# A nanobody against a Rhodobacterales beta/gamma crystallin

The starting design is a nanobody that meets a beta/gamma crystallin from Rhodobacterales mainly through its CDR1 and CDR3 loops.

Target sequence: MKLNVKTLALVALATCAAVPASANTFLGARMAADTSDVDIISVPGPALVREVRFCVVNCAVHFGDVDVRFAIGTSQDLPVRRIVRPGNCTNWLDLRGPVRNIDEIRFRYQTIVNAGPQAIVTAHGR

Starting nanobody: QVQLVESGGGLVQPGRSLRLSCAASGYSLRLLYMAWYRQAPGKQRELVASITDEGSTKYADSVKGRFTISRDNGKNTVYLQMNSLKPEDTAVYYCNVKGINYWGQGTQVTVSS

Co-folded model of the target and the binder:
Amino acid sequence: MKLNVKTLALVALATCAAVPASANTFLGARMAADTSDVDIISVPGPALVREVRFCVVNCAVHFGDVDVRFAIGTSQDLPVRRIVRPGNCTNWLDLRGPVRNIDEIRFRYQTIVNAGPQAIVTAHGR
Amino acid sequence: QVQLVESGGGLVQPGRSLRLSCAASGYSLRLLYMAWYRQAPGKQRELVASITDEGSTKYADSVKGRFTISRDNGKNTVYLQMNSLKPEDTAVYYCNVKGINYWGQGTQVTVSS
Repeated sequence: MKLNVKTLALVALATCAAVPASANTFLGARMAADTSDVDIISVPGPALVREVRFCVVNCAVHFGDVDVRFAIGTSQDLPVRRIVRPGNCTNWLDLRGPVRNIDEIRFRYQTIVNAGPQAIVTAHGR
Repeated sequence: QVQLVESGGGLVQPGRSLRLSCAASGYSLRLLYMAWYRQAPGKQRELVASITDEGSTKYADSVKGRFTISRDNGKNTVYLQMNSLKPEDTAVYYCNVKGINYWGQGTQVTVSS
């Protein structure tokens, strides 16, 4: 078998050119109530991603830790541990290992305001 | 407390057009993925079209080429342009934030000869 060395180089270049297909994958959304300390986003279907990000709308959210559960039954704890104001997102947070198939996201939080409109938390992967 | 108001439905003849509107009050749609759904009597609610915060769109096969979802963040509004309407498009149409299981009244679209 003659392995085409130029083919390997082209595959590497094509792989680099194809990598910008890291478009956001929508993982779900949840309304975060003032009194809730844990909410769950169930992620439908295959959600193959390497990183996750959370955005906040309407009301600020003080995140604690976020537990990402994978379809194979393992999980990863992400120490977000900060306030995200409405109109803003977290940085992209790395998942361990290769591309991961997410099943569920559990996030601990509290809102900063005792009363008022509920926050909307959206989750994204890439 | 997510307040979305659908409007623009009505009774139309096959082949005609309607434009549905979905306006939010009290919060911005800017970062949200938005979607239109429909539910015919006795059927499950189905996704019709969705649009990302950046404007990328997806459509159900049954409406592709006839319906267009768009957004105007300046007016805090999402639209569904429905062209070449067919009797099978008859349903209550709902607008929602993608992923949220909380539904308003919707707007009735009836396509009948």

Numbering runs sequentially along each chain, without an antibody scheme. In CDR1, Tyr27 rests on the target's Asn58, Leu31 on Val57 and Gly87, Leu32 on Val57 and Ile120, and Tyr33 on Phe26 and His124. In CDR3, Lys98 meets the target's Phe26, and Ile100 covers Ala29, Arg30 and Met31. Framework Val2 touches the target's Met31 and Ile120.

All structures and outcomes here are computed, with no binding measurements behind them. Each trial makes swaps in the parent sequence, the best nanobody so far.

## The loops over the target's strands

What happens on swapping leucine 31 to phenylalanine, tyrosine 33 to methionine and threonine 52 to asparagine? Predicted binding is stronger, and this becomes the parent sequence. Phe31 keeps the target's Val57 and Gly87 and adds Cys55, Val56, Asn88, Cys89 and Thr122. Met33 holds the target's Phe26 but loses His124. In CDR2, Asn52 grazes the target's Asn24, to which Glu54 now hydrogen-bonds. Leu32 and Lys98 loosen their contacts. The ring's broader coverage plausibly helps, though no swap is tested alone.

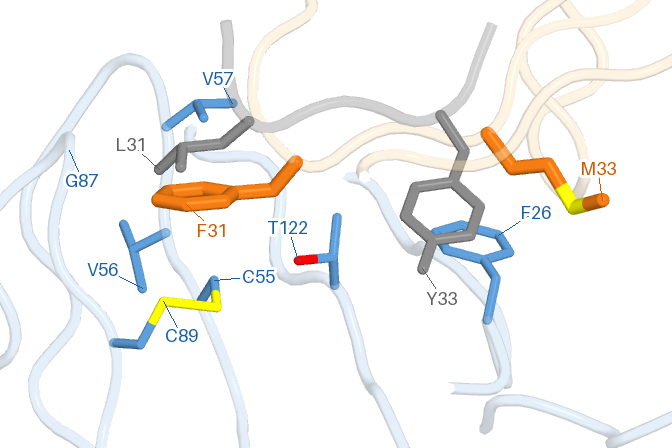
Leucine 31 to phenylalanine and tyrosine 33 to methionine near Phe26, Val57 and Cys89, with old side chains gray, new ones orange and target residues blue. Throughout, dashed lines are the polar contacts of just the one model drawn; the text counts only contacts that most of the models share.

How does isoleucine 100 to leucine fare? Computed binding goes down. Ile100 lies against the target's Ala29 and Ile120, whereas the variant has no dependable placement. The two residues differ only in branching, so shape may matter here.

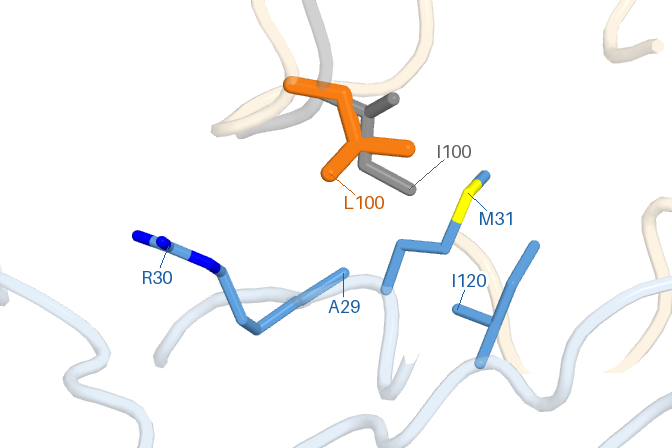
Isoleucine 100 to leucine beside the target's Ala29, Arg30, Met31 and Ile120.

What about glycine 26 to valine, leucine 32 to arginine and isoleucine 100 to valine? The predicted loss is large, and the binding position becomes uncertain. Leu32 skims the target's Phe26, Ala29, Ile120 and Thr122, a mostly nonpolar surface that may suit a charge poorly. Valine also shortens the side chain at 100 and restricts the backbone at 26.

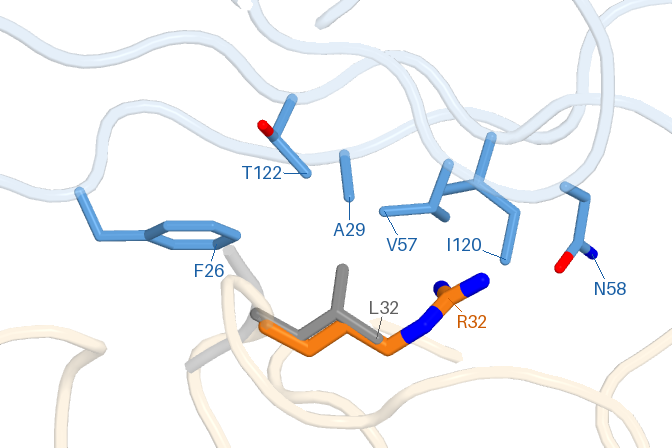
Leucine 32 to arginine, overlaid on the parent's pose, near the target's Phe26, Ala29 and Ile120.

And tyrosine 27 to arginine, phenylalanine 31 to tyrosine and aspartate 53 to glutamate? Predicted binding is much weaker, with no reliable arrangement of the complex. Tyrosine's hydroxyl might crowd the patch around the target's Cys55 and Cys89, but the swaps facing Asn58 and His124 could equally be responsible.

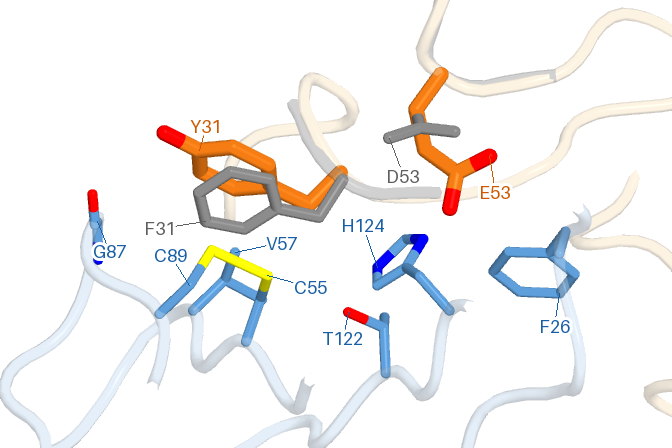
Phenylalanine 31 to tyrosine and aspartate 53 to glutamate, overlaid on the parent's pose, near the target's Cys55, Cys89 and His124.

## Around the target's Asn58 and Asn24

What does tyrosine 27 to threonine do? It brings a large predicted gain and is carried forward. The tyrosine leans on the target's Asn58 and Ile120, while threonine hydrogen-bonds to Asn58. The binder's Ser28 gains a backbone hydrogen bond to the same asparagine, and Ile100 reaches the target's Met31. A small polar side chain probably lets the loop settle against Asn58.

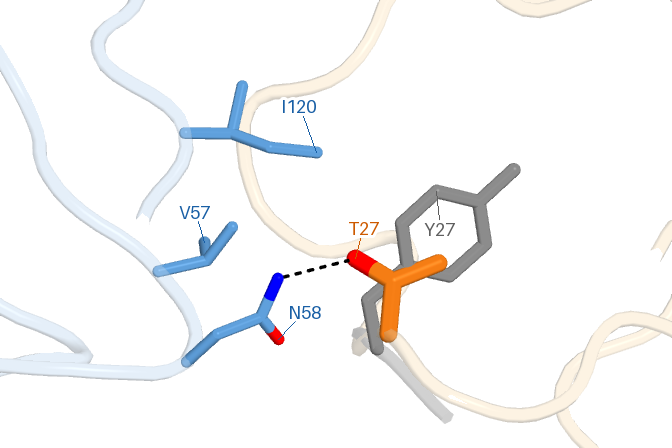
Tyrosine 27 to threonine beside the target's Val57, Asn58 and Ile120.

What follows from glutamate 54 to aspartate? Computed binding is about unchanged, and the parent stays. The shorter acid loses the hydrogen bond to the target's Asn24, and Ile100 slips off Met31. Neither contact appears essential.

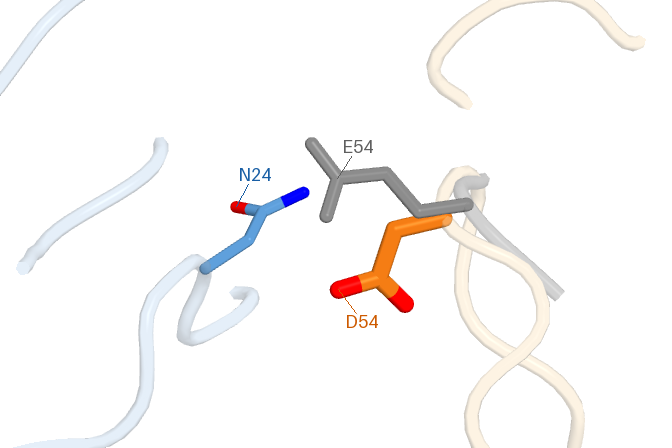
Glutamate 54 to aspartate beside the target's Asn24.

How do threonine 27 to serine, phenylalanine 31 to leucine and tyrosine 102 to phenylalanine work together? Predicted binding is weaker. Serine preserves the hydrogen bond to the target's Asn58, but Leu31 reaches only Val57 and Gly87, and CDR3's Phe102 lacks the tyrosine's contact with Met31. Reduced packing is the likely cost.

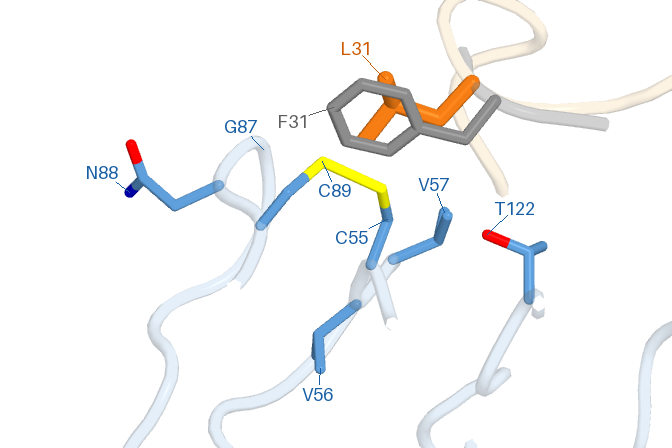
Phenylalanine 31 to leucine near the target's Cys55, Val57, Gly87 and Cys89.

## The surface from the target's Phe26 to Ile120

What comes of methionine 33 to phenylalanine, glutamate 54 to leucine and isoleucine 100 to leucine? Computed binding drops sharply, and the nanobody cannot be placed with confidence. A rigid ring replaces the flexible chain facing the target's Phe26, Asn24 loses a polar partner, and position 100 changes shape. Their effects cannot be separated.

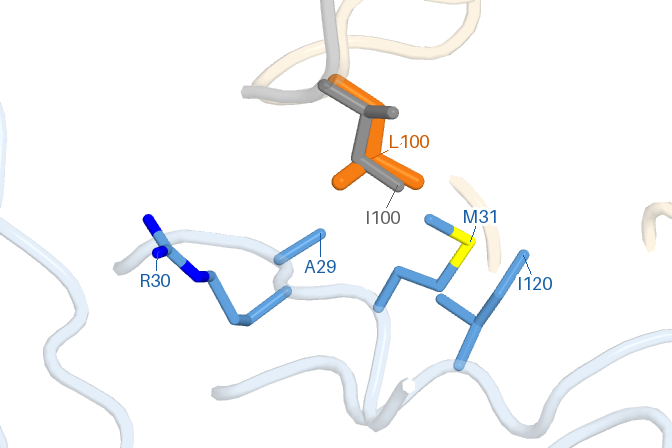
Isoleucine 100 to leucine near the target's Ala29, Arg30, Met31 and Ile120.

What does isoleucine 100 to leucine do alone, now that Thr27 is present? It causes a large predicted loss, again without a trustworthy pose. Isoleucine spans the target's Ala29, Arg30, Met31 and Ile120, and its branch near the backbone may fit better in this parent. This swap alone could account for the previous result.

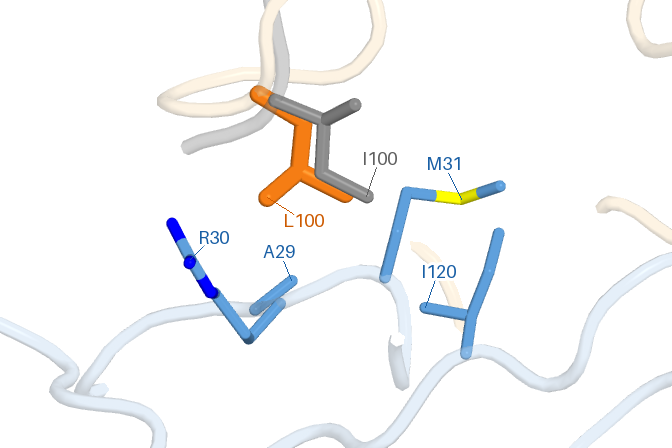
Isoleucine 100 to leucine, overlaid on the parent's pose, by the target's Ala29, Met31 and Ile120.

What about leucine 32 to proline, aspartate 53 to glycine and tyrosine 102 to asparagine? Predicted binding is far weaker, and the pose is unresolved. The swaps replace side chains touching the target's Ile120, His124 (lightly) and Met31. Proline and glycine may also disturb the loop backbones.

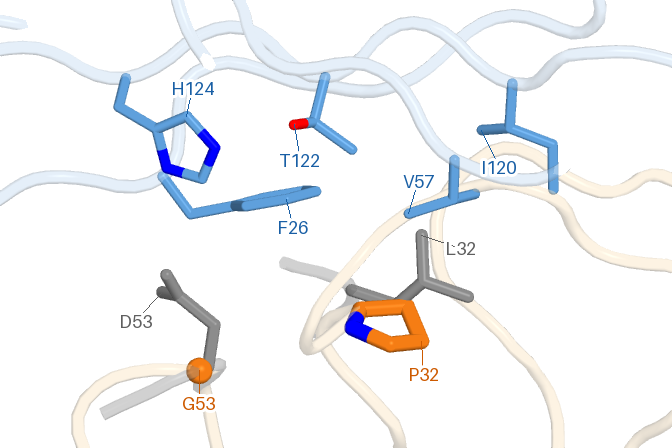
Leucine 32 to proline and aspartate 53 to glycine, overlaid on the parent's pose, near the target's Ile120 and His124.

And serine 28 to leucine, methionine 33 to leucine and isoleucine 100 to methionine? Computed binding falls steeply, leaving no clear binding position. The parent's residues lie on the target's Val57, Phe26 and the Ala29 stretch, respectively. All the replacements are nonpolar, so that property alone seems insufficient.

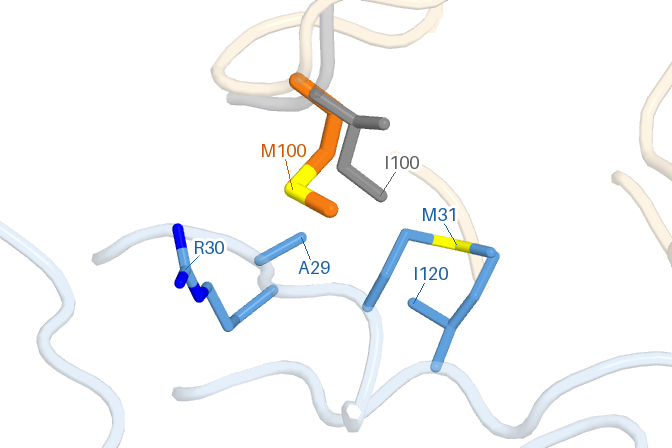
Isoleucine 100 to methionine, overlaid on the parent's pose, by the target's Ala29, Met31 and Ile120.

## The flanks of CDR1 and CDR3

What results from threonine 27 to tyrosine, methionine 33 to serine and glutamate 54 to aspartate? There is a large predicted loss and no credible placement. Aspartate is neutral in effect alone, which points to the other swaps: tyrosine undoes the favorable change at the target's Asn58, and serine is probably too short to cover Phe26.

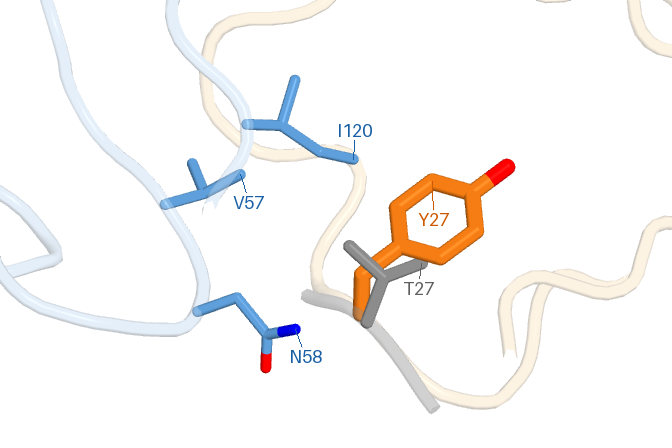
Threonine 27 to tyrosine near the target's Val57, Asn58 and Ile120.

How do serine 28 to tryptophan, lysine 98 to isoleucine and tyrosine 102 to phenylalanine fare? Computed binding goes down. Trp28 retains the backbone hydrogen bond to the target's Asn58 but, despite its bulk, loses the Val57 contact. Ile98 brushes the target's Phe26 and Ala29 as lysine does, and Phe102 stays on Met31. The lost Val57 contact may contribute.

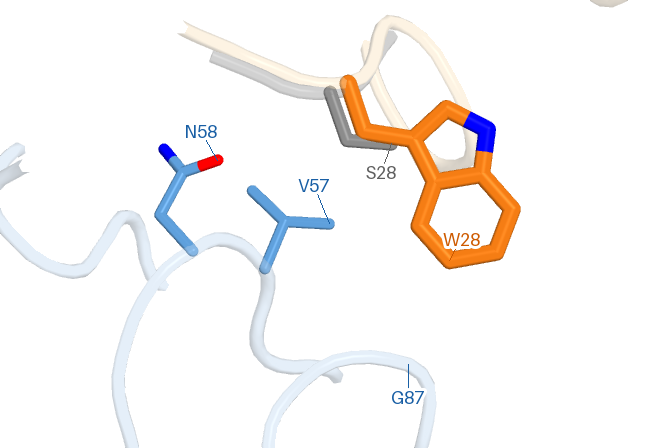
Serine 28 to tryptophan near the target's Val57, Asn58 and Gly87.

What is the effect of tyrosine 102 to aspartate? Predicted binding is weaker. Aspartate hardly reaches the target's Met31, although the binder's Val2 picks up that contact. A charged group probably makes a poor neighbor for methionine's nonpolar chain.

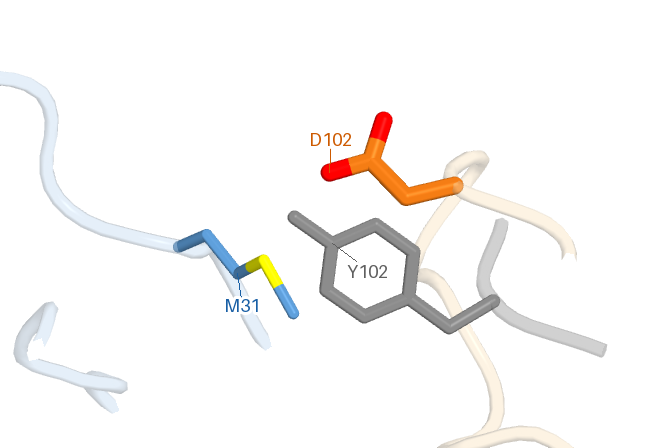
Tyrosine 102 to aspartate beside the target's Met31.

What about phenylalanine 31 to leucine, glycine 99 to tryptophan and isoleucine 100 to methionine? Computed binding goes down a long way. Trp99 spreads over the target's Phe26, Leu27, Gly28, Ala29 and Pro44, and Met100 keeps isoleucine's partners. However, Leu31 again covers only Val57 and Gly87, and Ser28 loses its hydrogen bond to Asn58. The added CDR3 surface apparently fails to offset the losses in CDR1.

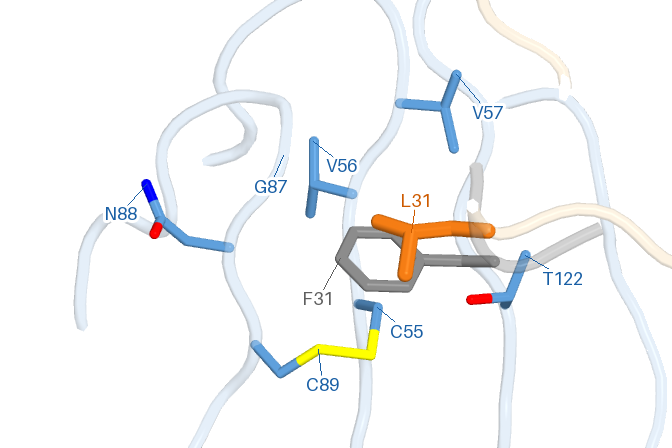
Phenylalanine 31 to leucine by the target's Cys55, Val57, Gly87 and Cys89.

And glycine 26 to proline, phenylalanine 31 to tryptophan and glycine 99 to arginine? The predicted loss is large, and the complex has no settled geometry. Tryptophan may be too big for the patch around the target's Cys55 and Cys89, while replacing both glycines could strain the loops.

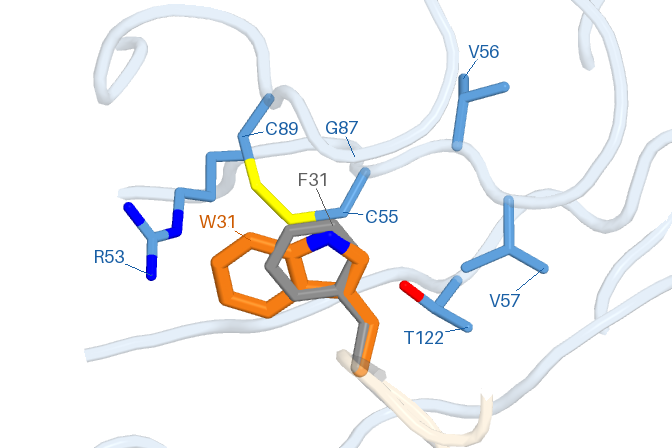
Phenylalanine 31 to tryptophan near the target's Arg53, Cys55, Val57 and Cys89.

What happens with glycine 26 to methionine, isoleucine 100 to leucine and tyrosine 102 to methionine? Predicted binding is stronger, and all three swaps are kept. Met26, like glycine, only skims the target's Asn58 and Pro117. Leu100 holds Ala29, Arg30 and Ile120 but loses Met31, and Met102 lightly touches the target's Met31 and Ile120. These contacts do not explain the gain. Since leucine alone is unfavorable, its effect seems to depend on the accompanying swaps.

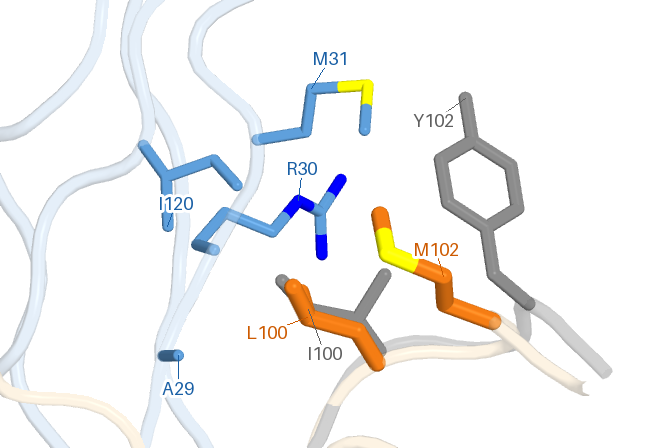
Isoleucine 100 to leucine and tyrosine 102 to methionine near the target's Ala29, Arg30, Met31 and Ile120.

## What this target wants

That last variant is the best overall. Its predicted binding is far stronger than the starting design's, though its modelled interface is only moderately certain.

Final nanobody: QVQLVESGGGLVQPGRSLRLSCAASMTSLRFLMMAWYRQAPGKQRELVASINDEGSTKYADSVKGRFTISRDNGKNTVYLQMNSLKPEDTAVYYCNVKGLNMWGQGTQVTVSS

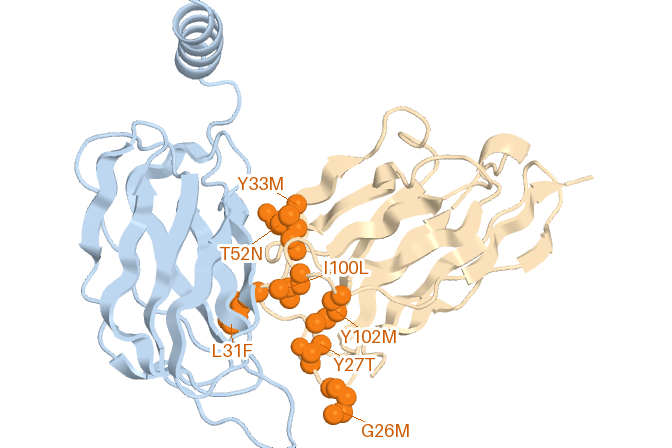
The final complex, with the target pale blue, the binder pale orange and side chains that differ from the start as orange spheres.

The predictions most clearly favor a small hydrogen-bonding residue, threonine, at binder position 27, working with the Ser28 backbone to hold the target's Asn58. They also favor phenylalanine at 31, across the target's Cys55, Val57, Gly87, Cys89 and Thr122, although that swap is never isolated. Methionine at 33 covers the target's Phe26, while Glu54's hydrogen bond to Asn24 appears optional.

Position 100 suits a branched nonpolar side chain over the target's Ala29, Arg30 and Ile120: isoleucine, or leucine when accompanied by Met26 and Met102.

The predictions argue against tyrosine at 27, aspartate at 102 and leucine introduced alone at 100. More tentatively, they discourage other side chains at 31, arginine or proline at 32, and bulky residues at 28 or 99, all of which are tried only in combinations.